Engineer: The target is a cupin domain-containing protein from Mesorhizobium.

Target sequence: MAEDVKNLTVESGTTLSYRNHPLCDVNDHVVRMSVMTEAFYWHLHPDSDEVFMGIEGRLAIDLEHTTVELGPNDLYCVKKGMAHRTRPLTERSVNLTLERAIMETIRIESPTPG

Starting nanobody, numbered sequentially like the target: EVQLVESGGGLVQPGGSLRLSCAASGYTISTFNFGWYRQAPGKGREFVAAIMRTLYTVYADSVKGRFTISRDNSKNTVYLQMNSLRAEDTAVYYCAAKLRYDPYTLYWGQGTQVTVSS

Predicted starting complex, target first:
């Protein structure tokens, strides 16, 4: 299929507190955009790595034992099976992800003992 | 709501063949990516094959050359042709579907049993 040029500023336009939509297909993978104004829940993907790339604002990726922060031009790969959640550190954050087009998402409770 | 119904499982001898079908309802499948997974007793669910809405296919190494995934959008059905079956292919096979615009939901069928035994 032919693809149009995607402008990431245009694609990030939303009034929703959270929006996640596909930008392009890459074989058996997909590039998606996430726009966030509030935290997303803890989860893991048992069958896919997930690359995060910061575009606008700052994003925290909470992991079991540490937190990774992404600003614009930062990139981080969450390995399959790793529990994580994302939250904006700024009023809003925009990031891309690259992941398998078919993968499980398993919602979990916080890995912190409770 | 998407519903997936697998069929075509059964008992087969080693070296035999089976064709699994996954009939979808609730949505036109042309907008979905599909996969087949399997789960043997006492093991985790494992990926078998996937076919994208673009028709790109991918296979687990253990089934390459023996299994072929395909889709017929006019029948709203996905297939898994399994040839040269082996005992280690014995499992419940699940069809899975992913709507491109839903980043988190993977829809599952109820599964169909494949048993490879002499």
């Amino acid at each position: 299929m032919a693809e149009d040029v995607k402008n990431l500023t245009v694609e990030s336009g939303t009034t929703l507190s959270y929006r996640n939509h596909p930008l392009c297909d890459v074989n058996d993978h997909v590039v998606r955009m996430s726009v966030m104004t509030e935290a997303f829940y803890w989860h893991l993907h048992p069958d896919s790595d997930e690359v995060f790339m910061g575009i606008e604002g700052r994003l925290a990726i909470d992991l079991e034992h540490t937190t990774v922060e992404l600003g614009p031009n930062d990139l981080y790969c969450v390995k399959k099976g790793m529990a994580h959640r994302t939250r904006p550190l700024t009023e809003r954050s925009v990031n891309l992800t690259l992941e398998r087009a078919i993968m499980e998402t398993i919602r979990i409770e916080s890995p912190t003992p409770g | 709501e998407v519903q997936l119904v697998e069929s075509g499982g059964g008992l087969v001898q080693p070296g035999g063949s089976l064709r699994l079908s996954c009939a979808a309802s609730g949505y036109t499948i042309s907008t979905f990516n599909f996969g087949w997974y399997r789960q043997a007793p006492g093991k985790g669910r494992e990926f078998v094959a996937a076919i994208m809405r673009t028709l790109y296919t991918v296979y687990a190494d253990s089934v390459k050359g023996r299994f072929t995934i395909s889709r017929d959008n006019s029948k709203n059905t996905v297939y898994l042709q399994m040839n040269s079956l082996r005992a280690e292919d014995t499992a419940v096979y699940y069809c899975a579907a992913k709507l491109r615009y839903d980043p988190y939901t993977l829809y599952w069928g109820q599964g169909t049993q494949v048993t490879v035994s002499s």

Analyst: All structures and changes in binding here are computed, not measured.

Engineer: What do A50I and L106H do together? The nanobody's Ala50, in CDR2, grazes target Ile102, and Leu106, in CDR3, rests against target Glu104.

Analyst: They are predicted to destabilize the complex greatly. His106 stays beside Glu104 and Ile50 reaches target Asp28 and Ile102, but framework Tyr37 loses its hydrogen bond to target Asp47. The bulkier isoleucine may displace its neighbors, though either mutation could be responsible.

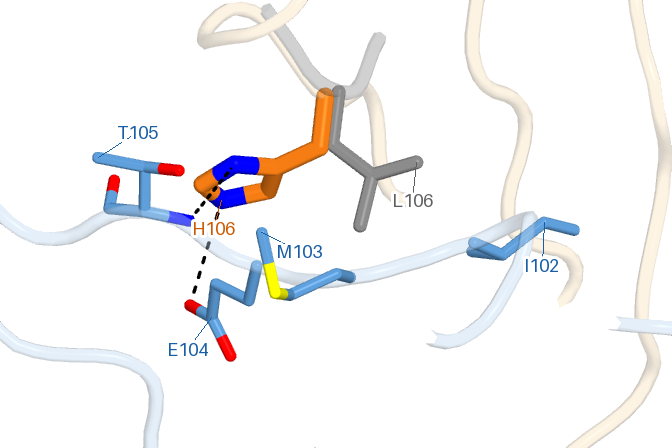
L106H near target Ile102, Met103, Glu104 and Thr105, with the old side chain gray, the new one orange and target residues blue. Dashes in these pictures mark polar contacts in a single prediction; the discussion ignores those that don't recur across predictions.

Engineer: And D102N? Asp102 in CDR3 only brushes target Arg32.

Analyst: Predicted binding is essentially unchanged. Asparagine is equally peripheral, so the negative charge probably contributes little.

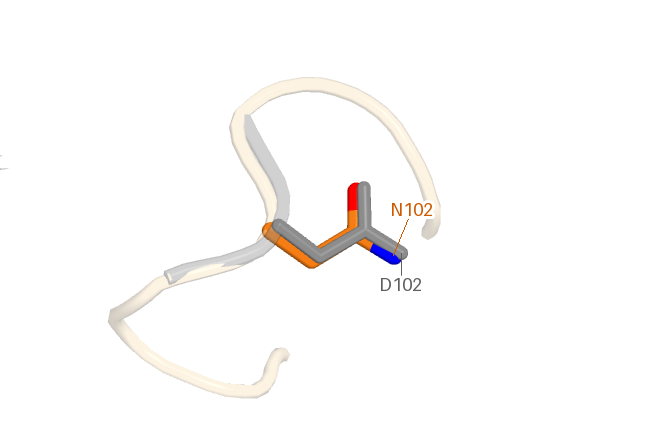
D102N, with no target residue close enough to draw.

Engineer: Y56H changes a CDR2 tyrosine lying against target Asn27 and Asp28.

Analyst: The predicted effect is neutral. Histidine keeps both contacts, suggesting that a smaller ring covers this loop adequately.

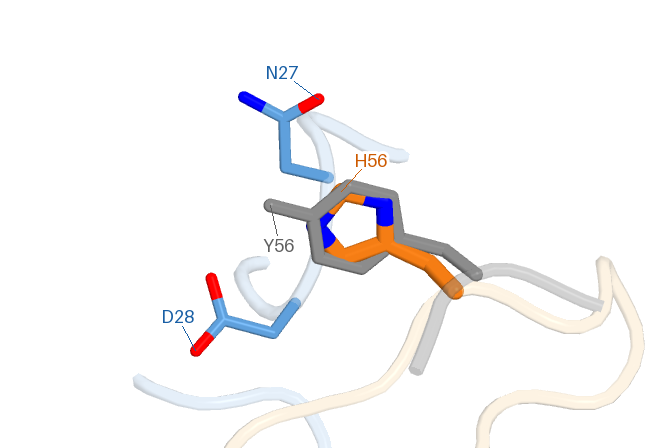
Y56H beside target Asn27 and Asp28.

Engineer: What about N33S with V58T? Asn33 in CDR1 touches target Ile102, and Val58 in CDR2 touches target Asp28.

Analyst: The calculation has no real preference. Both contacts survive, and threonine's hydroxyl adds a hydrogen bond to Asp28. That may merely replace bonds to water, or be offset by CDR3 losing some packing against target Asp25 and Tyr18.

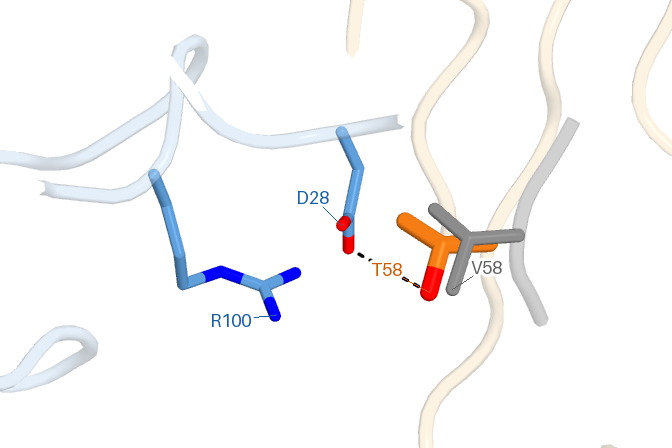
V58T with target Asp28 and Arg100.

Engineer: Take A96F with P103L, both in CDR3. Ala96 has no lasting target contact, while Pro103 sits against target Asn20 and Arg32.

Analyst: Predicted binding is reduced. Phe96 reaches target Ile102 and Leu103 extends to target Tyr18 and Phe40, but the nanobody's Tyr37, Tyr104 and Trp108 each lose packing. The added bulk may compete with existing contacts, or the loop may miss proline's rigidity.

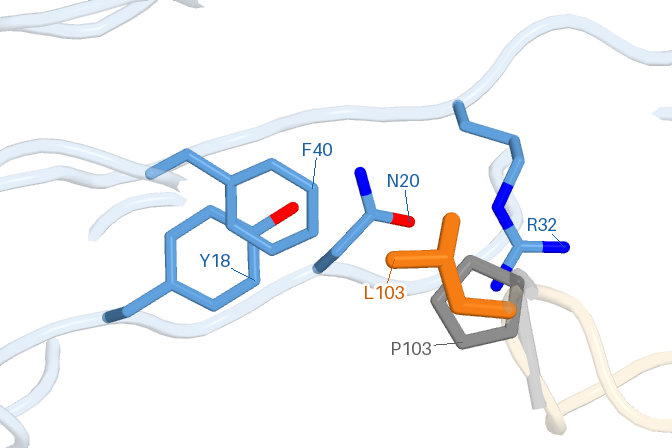
P103L among target Tyr18, Asn20, Arg32 and Phe40.

Engineer: How does Y101K fare? This CDR3 tyrosine leans on target Pro22.

Analyst: It leaves predicted binding about the same. Lysine gives up Pro22 but makes a backbone hydrogen bond with target Arg32, so the ring appears dispensable.

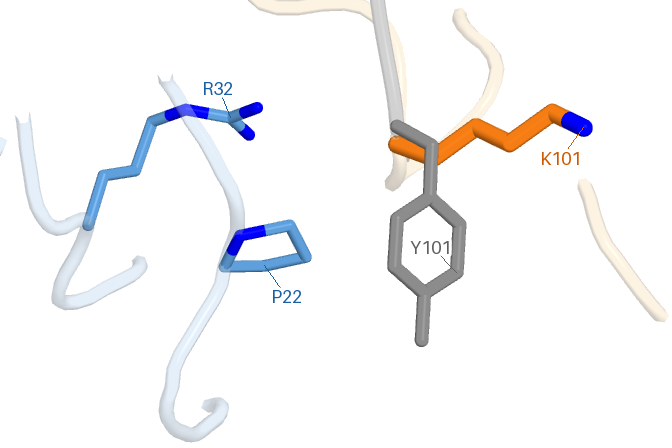
Y101K near target Pro22 and Arg32.

Engineer: Now pair K98L with P103L. Lys98 in CDR3 skims target Ala101, Ile102 and Met103, and Pro103 meets target Asn20 and Arg32.

Analyst: The calculation disfavors this mutant. Leu98 settles against Ile102, but the nanobody's Asn33 and Tyr37 lose their packing there, and Leu103 hardly reaches Arg32. Both mutants containing P103L fare worse, which casts suspicion on it without isolating it.

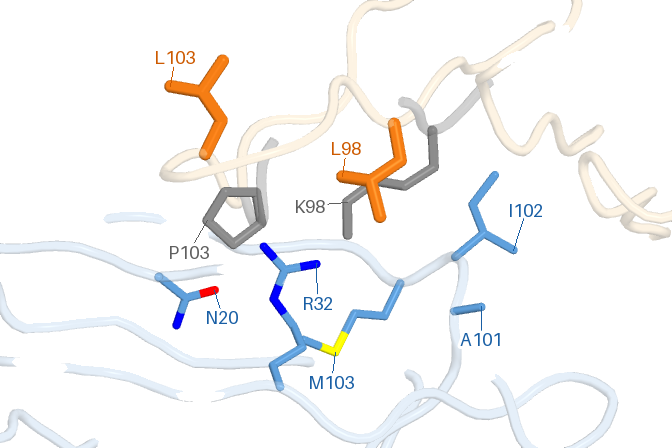
P103L and K98L with target Asn20, Arg32, Ala101, Ile102 and Met103.

Engineer: What of Y101M with L106Y? Tyr101 contacts target Pro22, and Leu106 contacts target Glu104.

Analyst: The predicted effect is negative. Met101 retains Pro22, while Tyr106 spreads over target Ile102, Met103 and Glu104 and hydrogen bonds to Ile102's backbone. However, the nanobody's Asn33 and Tyr37 come away from Ile102, and Tyr37 loses its bond to target Asp47. Since position 101 tolerates lysine, crowding by Tyr106 is a plausible, unproven cause.

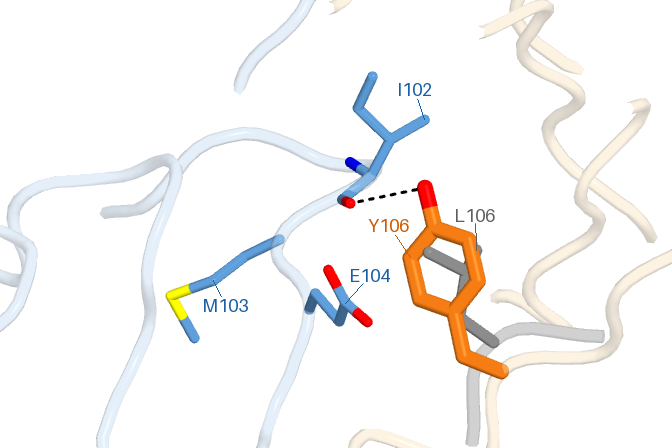
L106Y beside target Ile102, Met103 and Glu104.

Engineer: Consider Y104H. Tyr104 in CDR3 hydrogen bonds to target Tyr18 and Asn20, and lies against target Tyr18, Phe40 and Thr105.

Analyst: There is no appreciable change in predicted binding. Histidine still bonds to Tyr18 and touches Phe40 and Thr105, so the bond to Asn20 seems expendable.

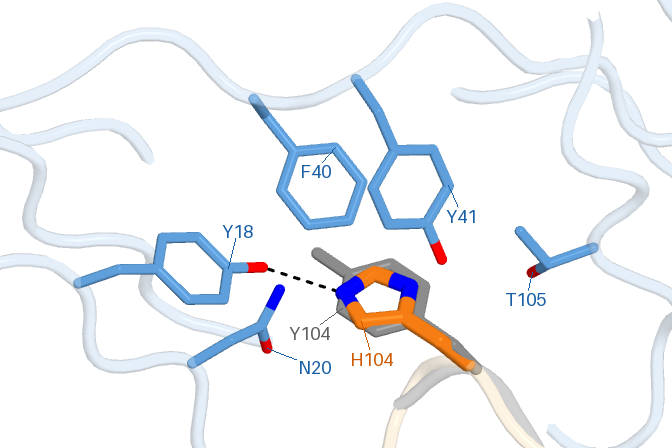
Y104H with target Tyr18, Asn20, Phe40, Tyr41 and Thr105.

Engineer: And D102Q with Y104I? That changes the aspartate at the fringe of target Arg32 and the same hydrogen-bonding tyrosine.

Analyst: This pair is predicted to stabilize the complex and becomes the current lead. Gln102 remains peripheral. Ile104 gives up the hydrogen bonds but holds on to target Phe40 and Thr105. A compact hydrophobic side chain may suit that surface, although the glutamine's share is unknown.

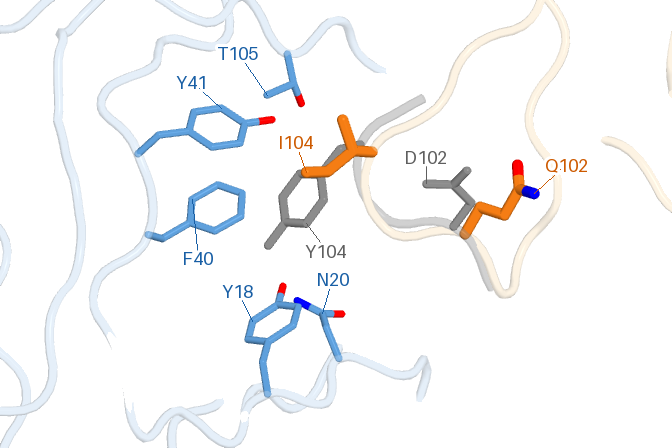
Y104I and D102Q, with target Tyr18, Asn20, Phe40, Tyr41 and Thr105.

Engineer: On that lead, what about R100I with Q102E? The nanobody's Arg100, in CDR3, lies against target Pro22 and Asp25, forms a salt bridge with Asp25, and has a backbone hydrogen bond with target Arg32. Gln102 only grazes Arg32.

Analyst: Predicted binding is reduced. Ile100 keeps just the backbone bond, and Glu102 adds no contact. Isoleucine probably lacks the reach to cover Pro22 and Asp25.

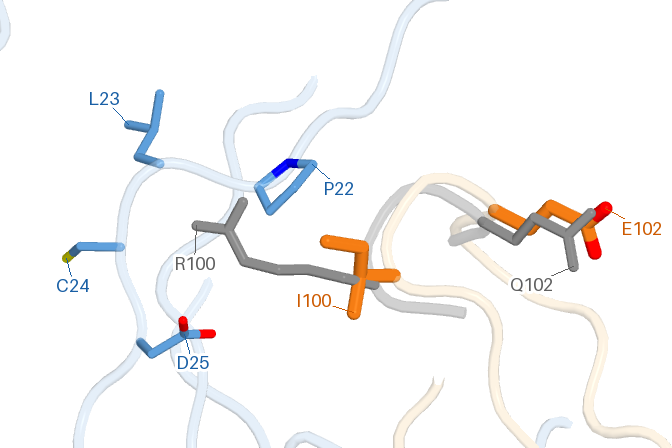
R100I and Q102E, with target Pro22, Leu23, Cys24 and Asp25.

Engineer: Suppose those same two residues, one bridging to target Asp25 and one skirting target Arg32, undergo R100Y and Q102D instead.

Analyst: The calculation favors this mutant, making it the current lead. Tyr100 keeps the backbone bond and covers target Pro22, Asp25 and now Val30. The nanobody's Lys98 also gains a hydrogen bond to target Met103's backbone. The restored Asp102 stays marginal, so the broad ring is the likelier contributor, apparently outweighing the lost salt bridge.

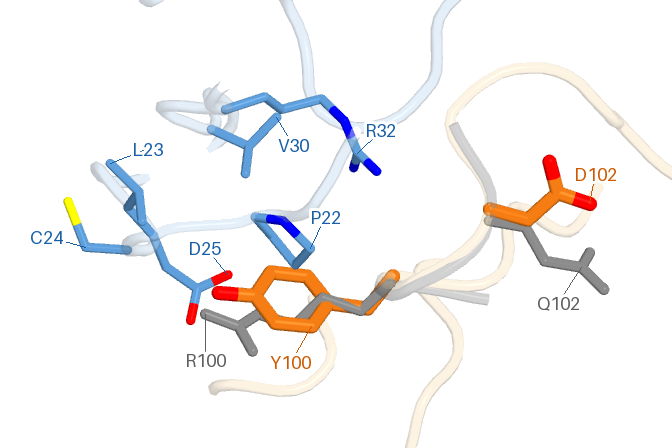
R100Y and Q102D, with target Pro22, Leu23, Cys24, Asp25, Val30 and Arg32.

Engineer: How about N33D with Y100S? Asn33 touches target Ile102, and Tyr100 spans target Pro22, Asp25 and Val30.

Analyst: They are predicted to destabilize the complex. Asp33 still meets Ile102, but Ser100 retains only the backbone bond with target Arg32, and the nanobody's Lys98 loses its bond to target Met103. That fits a need for a large side chain at 100, though placing a charge beside hydrophobic Ile102 could also cost something.

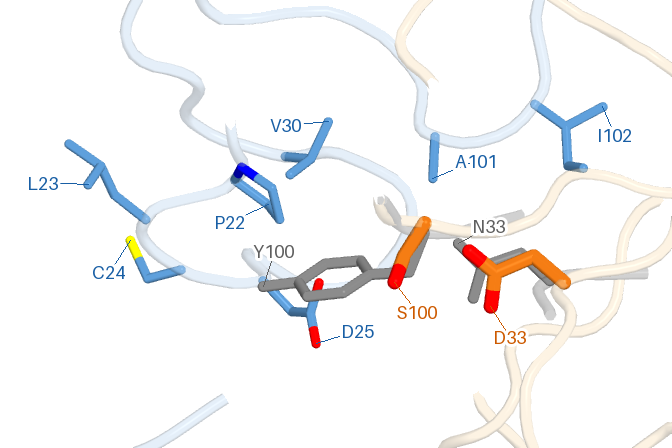
Y100S and N33D, with target Pro22, Leu23, Cys24, Asp25, Val30, Ala101 and Ile102.

Engineer: What does L99N do? Leu99 in CDR3 has no persistent contact with the target.

Analyst: Predicted binding is improved, and this becomes the current lead. Asn99 makes no persistent contact either, so the contacts don't explain the gain. An effect on loop shape is only a guess.

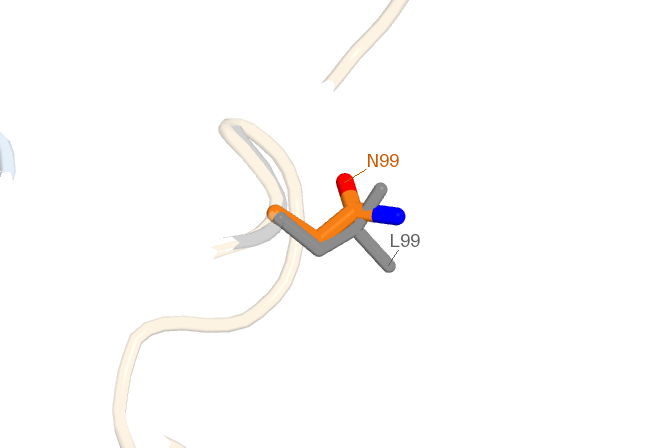
L99N, with no target residue near enough to show.

Engineer: Take M52H with K98G. Met52 in CDR2 touches target Asp28 and Ile102, while Lys98 lies along Ile102 and bonds to target Met103's backbone.

Analyst: The predicted effect is strongly negative. His52 trades its contacts for target Ala101, and Gly98 loses the hydrogen bond and scarcely reaches Ile102. The nanobody's Asn33 loses its packing there too. Uncovering Ile102 is a likely cause, and glycine may also loosen CDR3, but the two mutations cannot be separated.

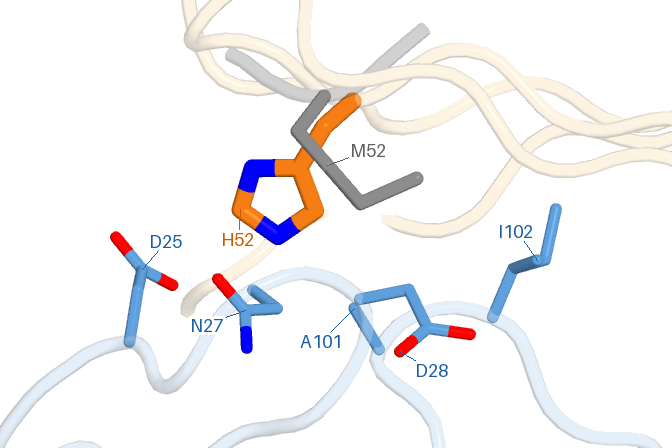
M52H with target Asp25, Asn27, Asp28, Ala101 and Ile102.

Engineer: And Y56L with V58L? Tyr56 rests on target Asn27 and Asp28, and Val58 on Asp28.

Analyst: Predicted binding is practically unchanged, so the current lead stays. The leucines preserve those contacts, suggesting that this loop needs no aromatic partner.

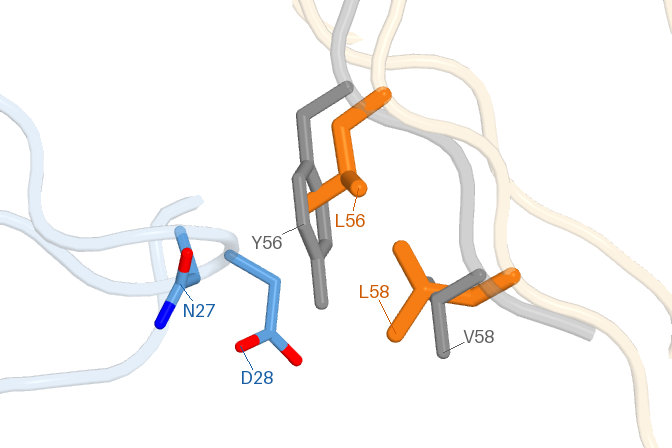
Y56L and V58L beside target Asn27 and Asp28.

Engineer: Which design is best overall?

Analyst: The one carrying L99N, R100Y and Y104I, with position 102 back to aspartate. Its predicted binding is greatly improved over the start, and its interface is modelled with confidence.

Final nanobody: EVQLVESGGGLVQPGGSLRLSCAASGYTISTFNFGWYRQAPGKGREFVAAIMRTLYTVYADSVKGRFTISRDNSKNTVYLQMNSLRAEDTAVYYCAAKNYYDPITLYWGQGTQVTVSS

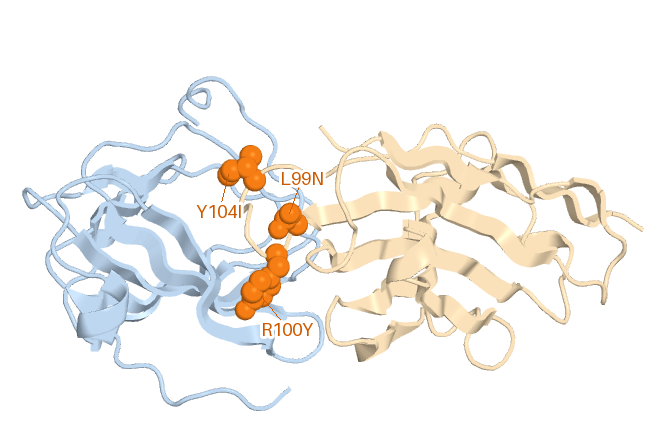
The whole final complex, with the target pale blue, the nanobody pale orange and side chains that differ from the start as orange spheres.

Engineer: So what does this target want from a binder?

Analyst: The predictions favor a large aromatic at nanobody position 100, covering target Pro22, Asp25 and Val30, and a compact hydrophobic residue at 104 against target Phe40, though both arrived with changes at 102. They favor asparagine over leucine at 99, away from the interface.

The best model also keeps the nanobody's Asn33, Met52 and Lys98 around target Ile102, Arg53 in a salt bridge with target Asp25, Pro103 against target Asn20 and Arg32, and Leu106 against target Glu104. Nanobody positions 56, 58, 101 and 102 appear tolerant.

Judging from paired mutations, the calculation disfavors shorter side chains at 100, leucine at 103, replacing Met52 and Lys98 together, and extra bulk at 50, 96 or 106 near target Ile102. New contacts there tend to come at the expense of existing ones.